The target is an AraC family transcriptional regulator from Erwiniaceae, possibly just one domain of it.

Target sequence: MDEEQKLILLCGELLEMPALLQRSDEQKIDVVIEYLREYLSVKPQLEMLAQLVGMSNYHLVRFFIRHTGMPPLQYHIQLRLHHTRDLLRKNVHPLDAAIMLGFYDQSHFINAFRKVMGTTPHHYASQVRSGNHKLPVP

Starting nanobody, numbered sequentially along the chain: EVQLVESGGGLVQPGGSLRLSCAASGGTSGLGIVGWFRQAPGKEREFVAAIDAILGRTAYADSVKGRFTISADNSKNTAYLQMNSLKPEDTAVYYCAKFRVLGDDDWGQGTLVTVSS

A model of the two together, with the target as the first chain:
């Protein structure tokens, strides 16, 4: 089953939520956030996120920024980078972690990780492997 | 709360094979990203393999590449670790974990694998 078919199946399961038609805009944004956290590896489409909660693309972006401080697709990238960091702490190799979380361009991944985390993925991973394991496991 | 139960451990001779299972229950979501870790006596817990159950992307520790295969069955909410060409160095308690972004991971209780003549 290809990636698009997997997404269609996931959307079908989520469409079983008539109670969403009665939620506030803030509650609807929380549904989008939970979706992004649950499906980190899947690249989201703005149109699909908007349909999930019964908003136009414009309203979703506006209310999402108000609620979180950034657009939905940028928020998803942030979640992926934070989860990549967590995988590095578990000694997953940097390139494997990046691929697993949907970063297919190595240079883009390294630059994005450095911008958010303040160091390169390789440097971060080497600190973990050099015995800096005093950080709590989960 | 998600509960993870490992099974399939046991005693096996070098060169043998075992298949570990990690069944997830009690949550509102699927498997997500699941990993296997192992801990030998007197050693730190180490990463073995991980899979994203949605798209099937995998990662392996260098020490197990080519010998171990991680897979997932979403209809059974279960991840598997097929371990082939087992060596005495693979002896450990094997733990599965479900990874969470911005939260605590869920861990199983472990299953013992012993590779010995």
């Amino acid at each position: 089953m290809d990636e698009e078919q997997k997404l269609i199946l996931l959307c079908g399961e989520l469409l079983e939520m008539p109670a969403l038609l009665q939620r506030s805009d803030e509650q609807k944004i929380d549904v989008v956030i939970e979706y992004l956290r649950e499906y980190l590896s899947v690249k989201p489409q703005l149109e699909m996120l908007a349909q999930l909660v019964g908003m136009s693309n414009y309203h979703l972006v506006r209310f999402f920024i108000r609620h979180t401080g950034m657009p939905p697709l940028q928020y998803h990238i942030q979640l992926r980078l934070h989860h990549t960091r967590d995988l590095l702490r578990k000694n997953v190799h940097p390139l494997d972690a990046a691929i697993m979380l949907g970063f297919y361009d190595q240079s883009h991944f390294i630059n994005a990780f450095r911008k958010v985390m303040g160091t390169t993925p390789h440097h971060y991973a080497s600190q973990v492997r050099s015995g800096n394991h005093k950080l709590p496991v989960p | 709360e998600v509960q993870l139960v490992e099974s399939g451990g046991g005693l096996v001779q070098p060169g043998g094979s075992l298949r570990l299972s990690c069944a997830a229950s009690g949550g509102t979501s699927g498997l997500g990203i699941v990993g296997w870790f192992r801990q030998a006596p007197g050693k730190e817990r180490e990463f073995v393999a991980a899979i994203d159950a949605i798209l099937g992307r995998t990662a392996y520790a260098d020490s197990v590449k080519g010998r171990f295969t991680i897979s997932a069955d979403n209809s059974k909410n279960t991840a598997y670790l097929q371990m082939n060409s087992l060596k005495p160095e693979d002896t450990a308690v094997y733990y599965c974990a479900k990874f969470r972004v911005l939260g605590d991971d869920d861990w199983g209780q472990g299953t013992l694998v012993t590779v010995s003549s």

All structures and binding effects described here are predicted by computation, and none has been measured.

The starting nanobody is the first template. Mutant 1 combines A50->G in CDR2 with L102->I in CDR3. A50 packs against the target's M100, while L102 only grazes the target's R37, L79 and D86. The pair is predicted to impair binding severely. No reliable binding mode emerges. Losing alanine's methyl group may cost packing, but the two effects cannot be separated.

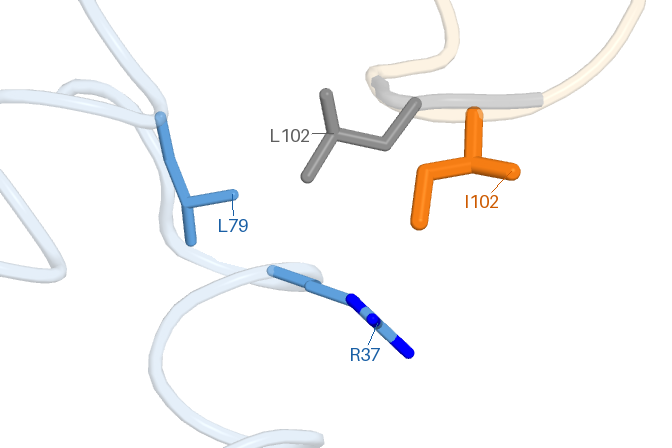
L102->I near the target's R37 and L79, with the old side chain in gray, the new one in orange and target residues in blue. Dashes in these pictures mark polar contacts in a single prediction; only those that persist from model to model count as bonds in the text.

Mutant 2 carries G30->Q in CDR1 and I54->F in CDR2. The backbone of G30 hydrogen-bonds to the target's E38, and I54 rests on the target's Y39. The predicted effect is strongly negative. Q30 trades the E38 bond for a hydrogen bond and packing with Y39, while F54 touches both Y39 and the target's V42. The lost backbone bond may matter more than the added contacts.

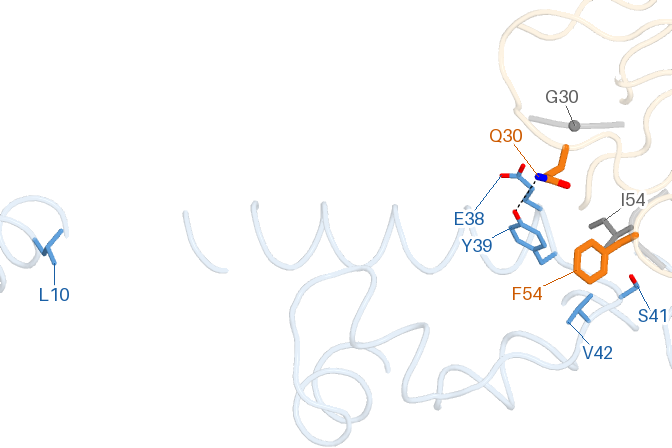
G30->Q and I54->F beside the target's E38, Y39, S41 and V42.

Mutant 3 pairs S29->H in CDR1 with R57->I in CDR2. S29 scarcely reaches the target's E38, whereas R57 lies against the target's I99 and M100. Together they are predicted to impair binding greatly. The nanobody cannot be placed with confidence. Isoleucine may be too short to replace arginine's packing, though H29 could also be responsible.

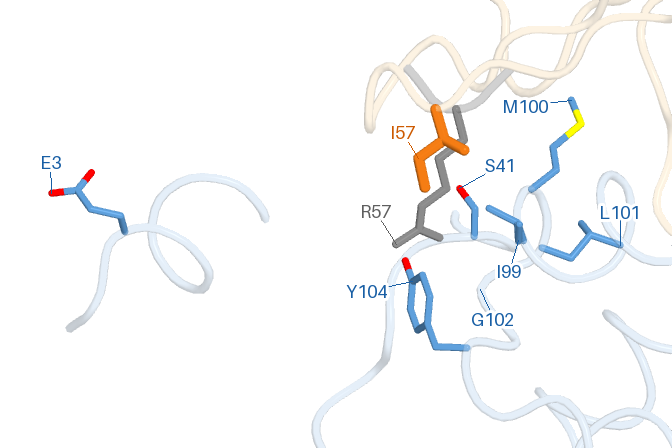
R57->I with the target's I99, M100 and Y104.

In mutant 4, the mutations are I33->Y in CDR1 and F99->W in CDR3. I33 brushes the target's H83, M100 and L101, and F99 packs on the target's L87 and K90. The predicted effect is negative. Y33 packs on the target's L40, H83 and M100 and hydrogen-bonds to its S41 backbone, while W99 adds H83 to the old contacts. However, the binder's G30 loses its bond to E38, perhaps because the larger rings displace CDR1.

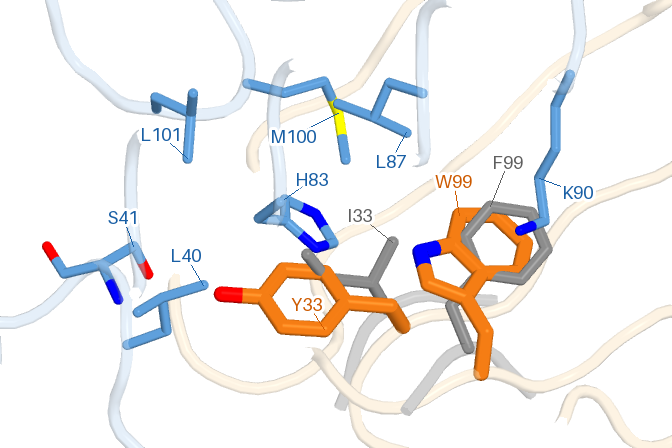
I33->Y and F99->W among the target's L40, S41, H83, L87, K90 and M100.

Mutant 5 changes two CDR2 neighbors, I51->V and D52->A. I51 has only marginal contact with the target's M100, and D52 hydrogen-bonds to the target's S41. The predicted effect is negative and large. No dependable complex results. Alanine's side chain cannot form that hydrogen bond, a plausible cause, although it is not tested alone.

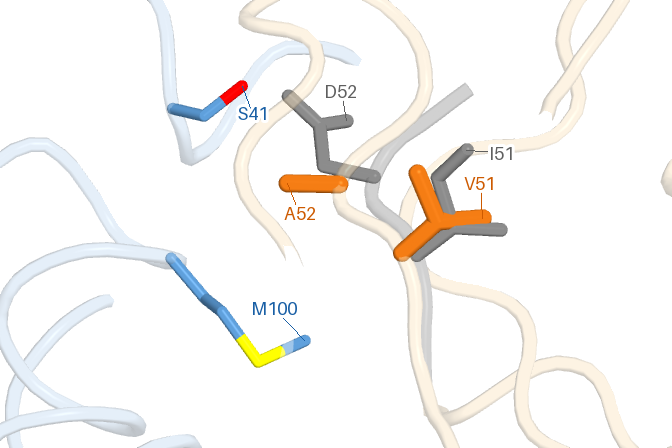
I51->V and D52->A near the target's S41 and M100.

Mutant 6 introduces L102->D and G103->R in CDR3. L102 sits loosely by the target's R37, L79 and D86, and G103 has no lasting contact. This combination is predicted to improve binding, and it becomes the template. D102 forms a salt bridge with the target's R85 and both packs against and hydrogen-bonds to its H82. R103 forms a salt bridge with the target's E34 and packs along R37. These pairings apparently outweigh the like charges nearby, D86 for D102 and R37 for R103, though neither mutation can be credited alone.

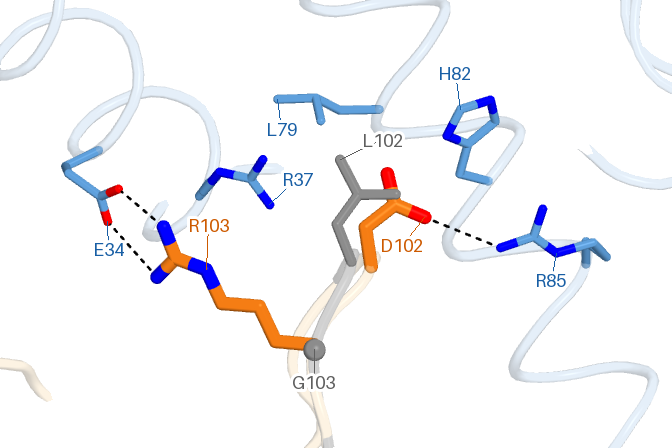
L102->D and G103->R with the target's E34, R37, H82 and R85.

Mutant 7 makes a single CDR3 change, R100->Y, where the arginine only skims the target's H83 and D86. The predicted effect is positive, so Y100 joins D102 and R103 in the template. The tyrosine touches the same residues just as lightly, and a hydrogen bond from the binder's D62 to the target's H93 disappears. The contacts do not explain the gain.

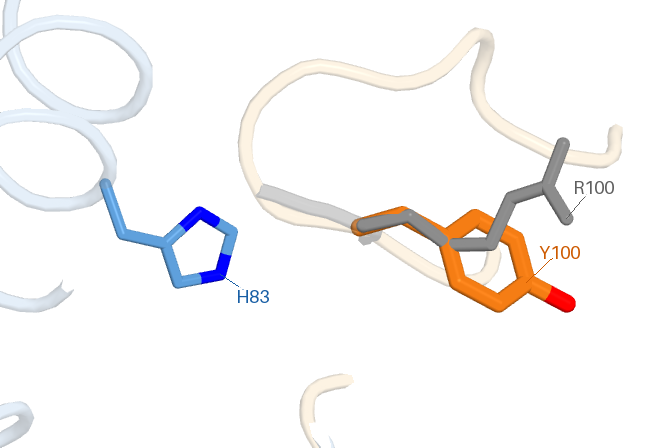
R100->Y next to the target's H83.

Mutant 8 combines A59->G in CDR2 with V101->I in CDR3. A59 packs on the target's D96. V101 nestles among the target's R37, L40, L79, H82 and H83, with a backbone hydrogen bond to R37. These mutations are predicted to impair binding sharply. The nanobody shifts, G59 hardly reaches D96, and I101 retains only L40, L79 and H83. The salt bridges of D102 and R103 also break. The pocket may be too tight for an extra carbon, although G59 could contribute.

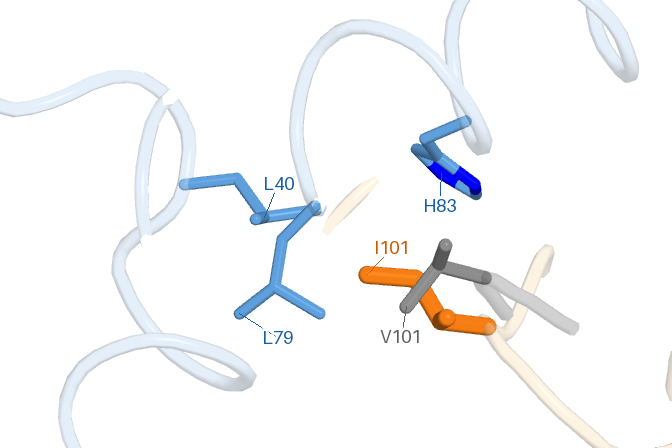
V101->I among the target's L40, L79 and H83, with the old binder overlaid on the new pose.

Mutant 9 tests L55->N, at a CDR2 leucine that leans on the target's S41. The predicted effect is neutral, and the template keeps L55. N55 hydrogen-bonds to the backbone of the target's M100, while the binder's R57 loses the packing and hydrogen bond it has in the template with the target's Y104. Gains and losses seem to cancel.

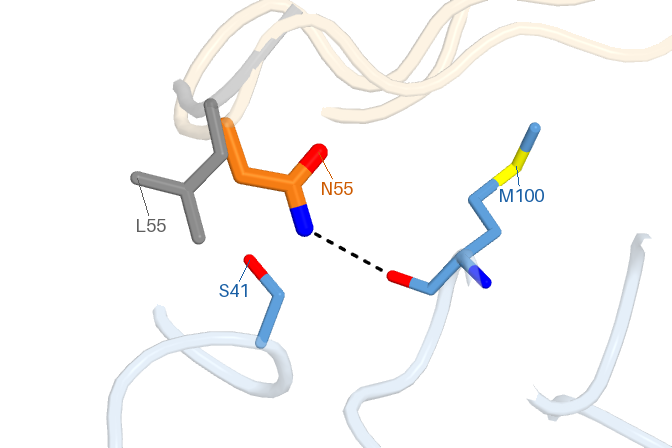
L55->N near the target's S41 and M100, with the old binder overlaid on the new pose.

Mutant 10 joins L31->G in CDR1 with I54->L in CDR2. L31 makes no consistent target contact, and I54 packs on the target's Y39. A large negative effect is predicted. G31 gains a backbone hydrogen bond to the target's E38, and L54 reaches V42 as well as Y39. Elsewhere, the binder's I33, R57 and F99 lose packing on the target's L101, Y104 and L87 respectively, suggesting a poorer overall fit.

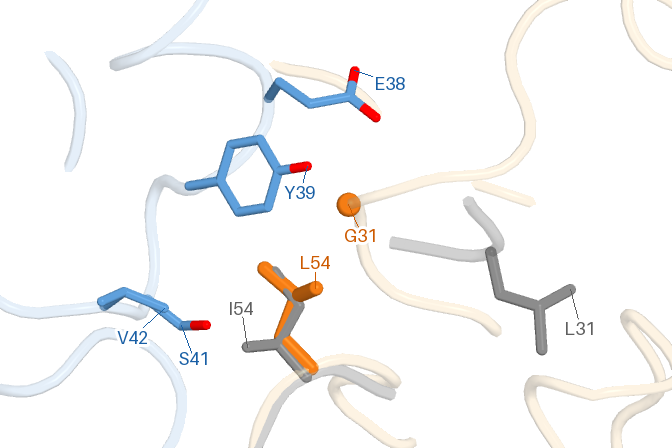
L31->G and I54->L beside the target's E38, Y39 and V42.

Mutant 11 isolates L31->G, removing a side chain with no regular partner on the target. This alone is predicted to impair binding severely. G31 just grazes the target's E38, and the contacts offer little explanation. Leucine may support the shape of CDR1, which flexible glycine would loosen.

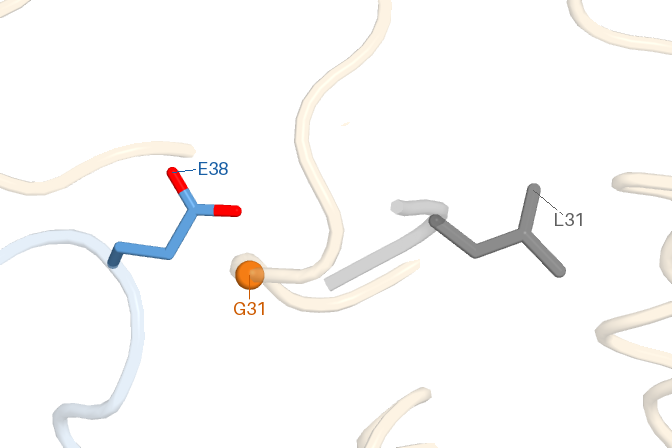
L31->G near the target's E38, with the old binder overlaid on the new pose.

Mutant 12 carries R57->Q in CDR2 and D105->P in CDR3. R57 packs on the target's I99, M100 and Y104 and hydrogen-bonds to Y104. D105 forms a salt bridge with the target's K90. The predicted effect is strongly negative. No credible pose is found. Glutamine has less reach than arginine, and proline removes a charge while constraining the backbone, so either could be responsible.

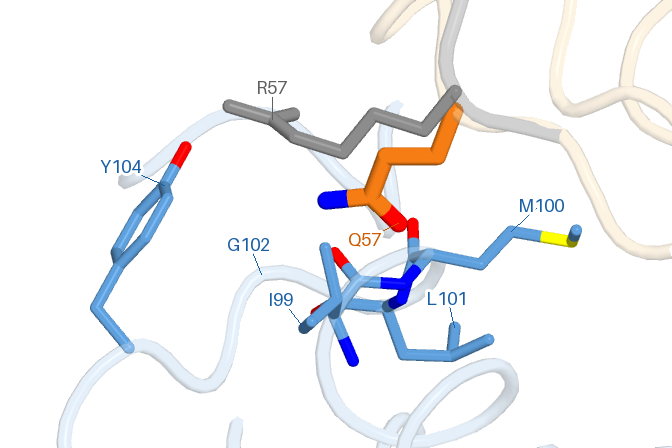
R57->Q with the target's I99, M100 and Y104, the mutant overlaid on the template's pose.

Mutant 13 examines I54->L by itself, at the residue resting on the target's Y39. It is predicted to impair binding, though less than when paired with L31->G. L54 keeps Y39 and adds the target's V42, as F54 does in mutant 2. That extra contact seems not to help, and isoleucine's branching close to the backbone may suit the loop better.

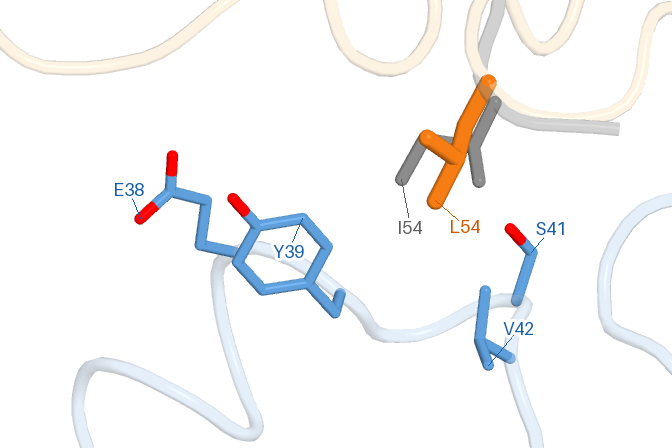
I54->L beside the target's Y39 and V42.

In mutant 14, D52->N replaces the carboxylate that hydrogen-bonds to the target's S41 with an amide. The predicted effect is negative and large. Yet N52 keeps that bond, packs on the target's M100 and hydrogen-bonds to its backbone, so the contacts do not account for the loss. Since alanine also appears in a poorly performing mutant, the carboxylate itself may matter, perhaps by organizing CDR2.

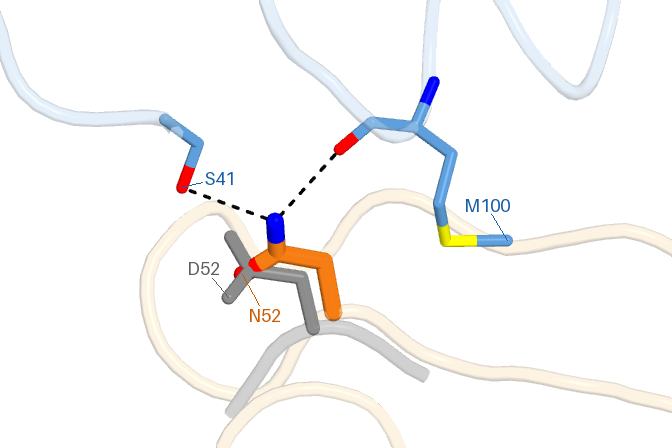
D52->N with the target's S41 and M100.

Mutant 15 makes two CDR3 mutations, V101->L and D105->Q. V101 fills the pocket formed by the target's R37, L40, L79, H82 and H83, and D105 pairs with the target's K90. They are predicted to impair binding greatly. The binding mode becomes uncertain. Leucine, like isoleucine, may crowd the pocket, and glutamine, like proline, cannot form the salt bridge. Neither explanation is tested separately.

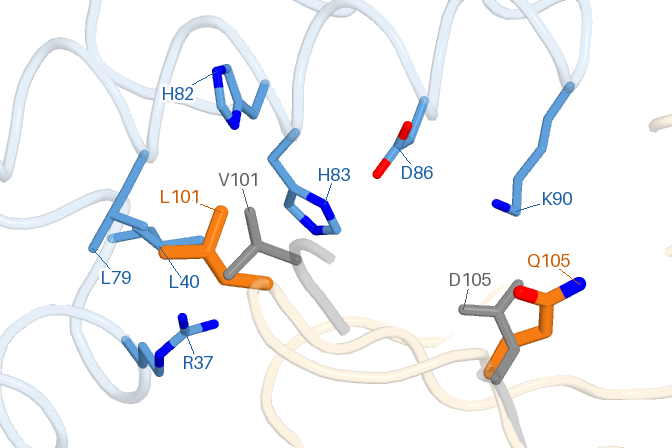
V101->L and D105->Q near the target's R37, L40, L79, H83 and K90, the mutant overlaid on the template's pose.

The best design overall is mutant 7, carrying R100->Y, L102->D and G103->R. Its interface is modelled with confidence, and its predicted binding is much better than that of the starting nanobody.

Final sequence: EVQLVESGGGLVQPGGSLRLSCAASGGTSGLGIVGWFRQAPGKEREFVAAIDAILGRTAYADSVKGRFTISADNSKNTAYLQMNSLKPEDTAVYYCAKFYVDRDDDWGQGTLVTVSS

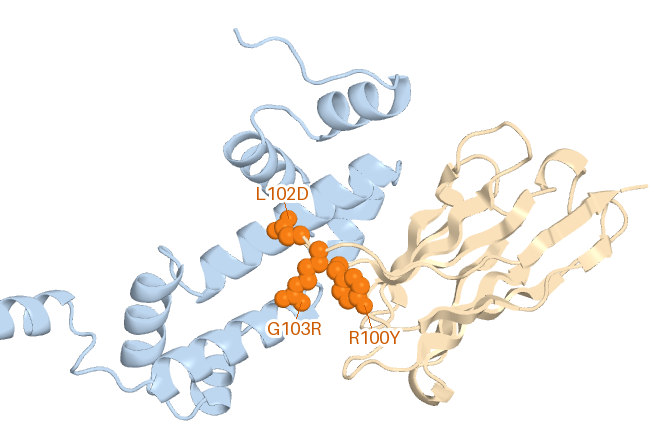
The final complex, with the target in pale blue, the binder in pale orange and side chains that differ from the start as orange spheres.

For this target, the predictions favor a CDR3 with a compact hydrophobic residue, V101, in the pocket around the target's L40, L79 and H83. They favor complementary charges nearby: binder D102, R103 and D105 facing target R85, E34 and K90. At binder position 100, they prefer tyrosine to arginine for reasons that remain unclear.

Elsewhere, the favored design has the binder's G30 backbone bonded to the target's E38, a carboxylate at 52 for the target's S41, isoleucine at 54 against the target's Y39, and a long arginine at 57 across the target's I99, M100 and Y104. The binder's aromatic F37, F47 and F99 cover the target's stretch from L87 to V92, and position 55 tolerates leucine or asparagine.

The predictions argue against glycine at binder position 31, asparagine at 52 and leucine at 54. On the weaker evidence of paired mutations, they also discourage enlarging 30, 33, 99 or 101, trimming A50 or A59, shortening R57 and removing the charge at 105.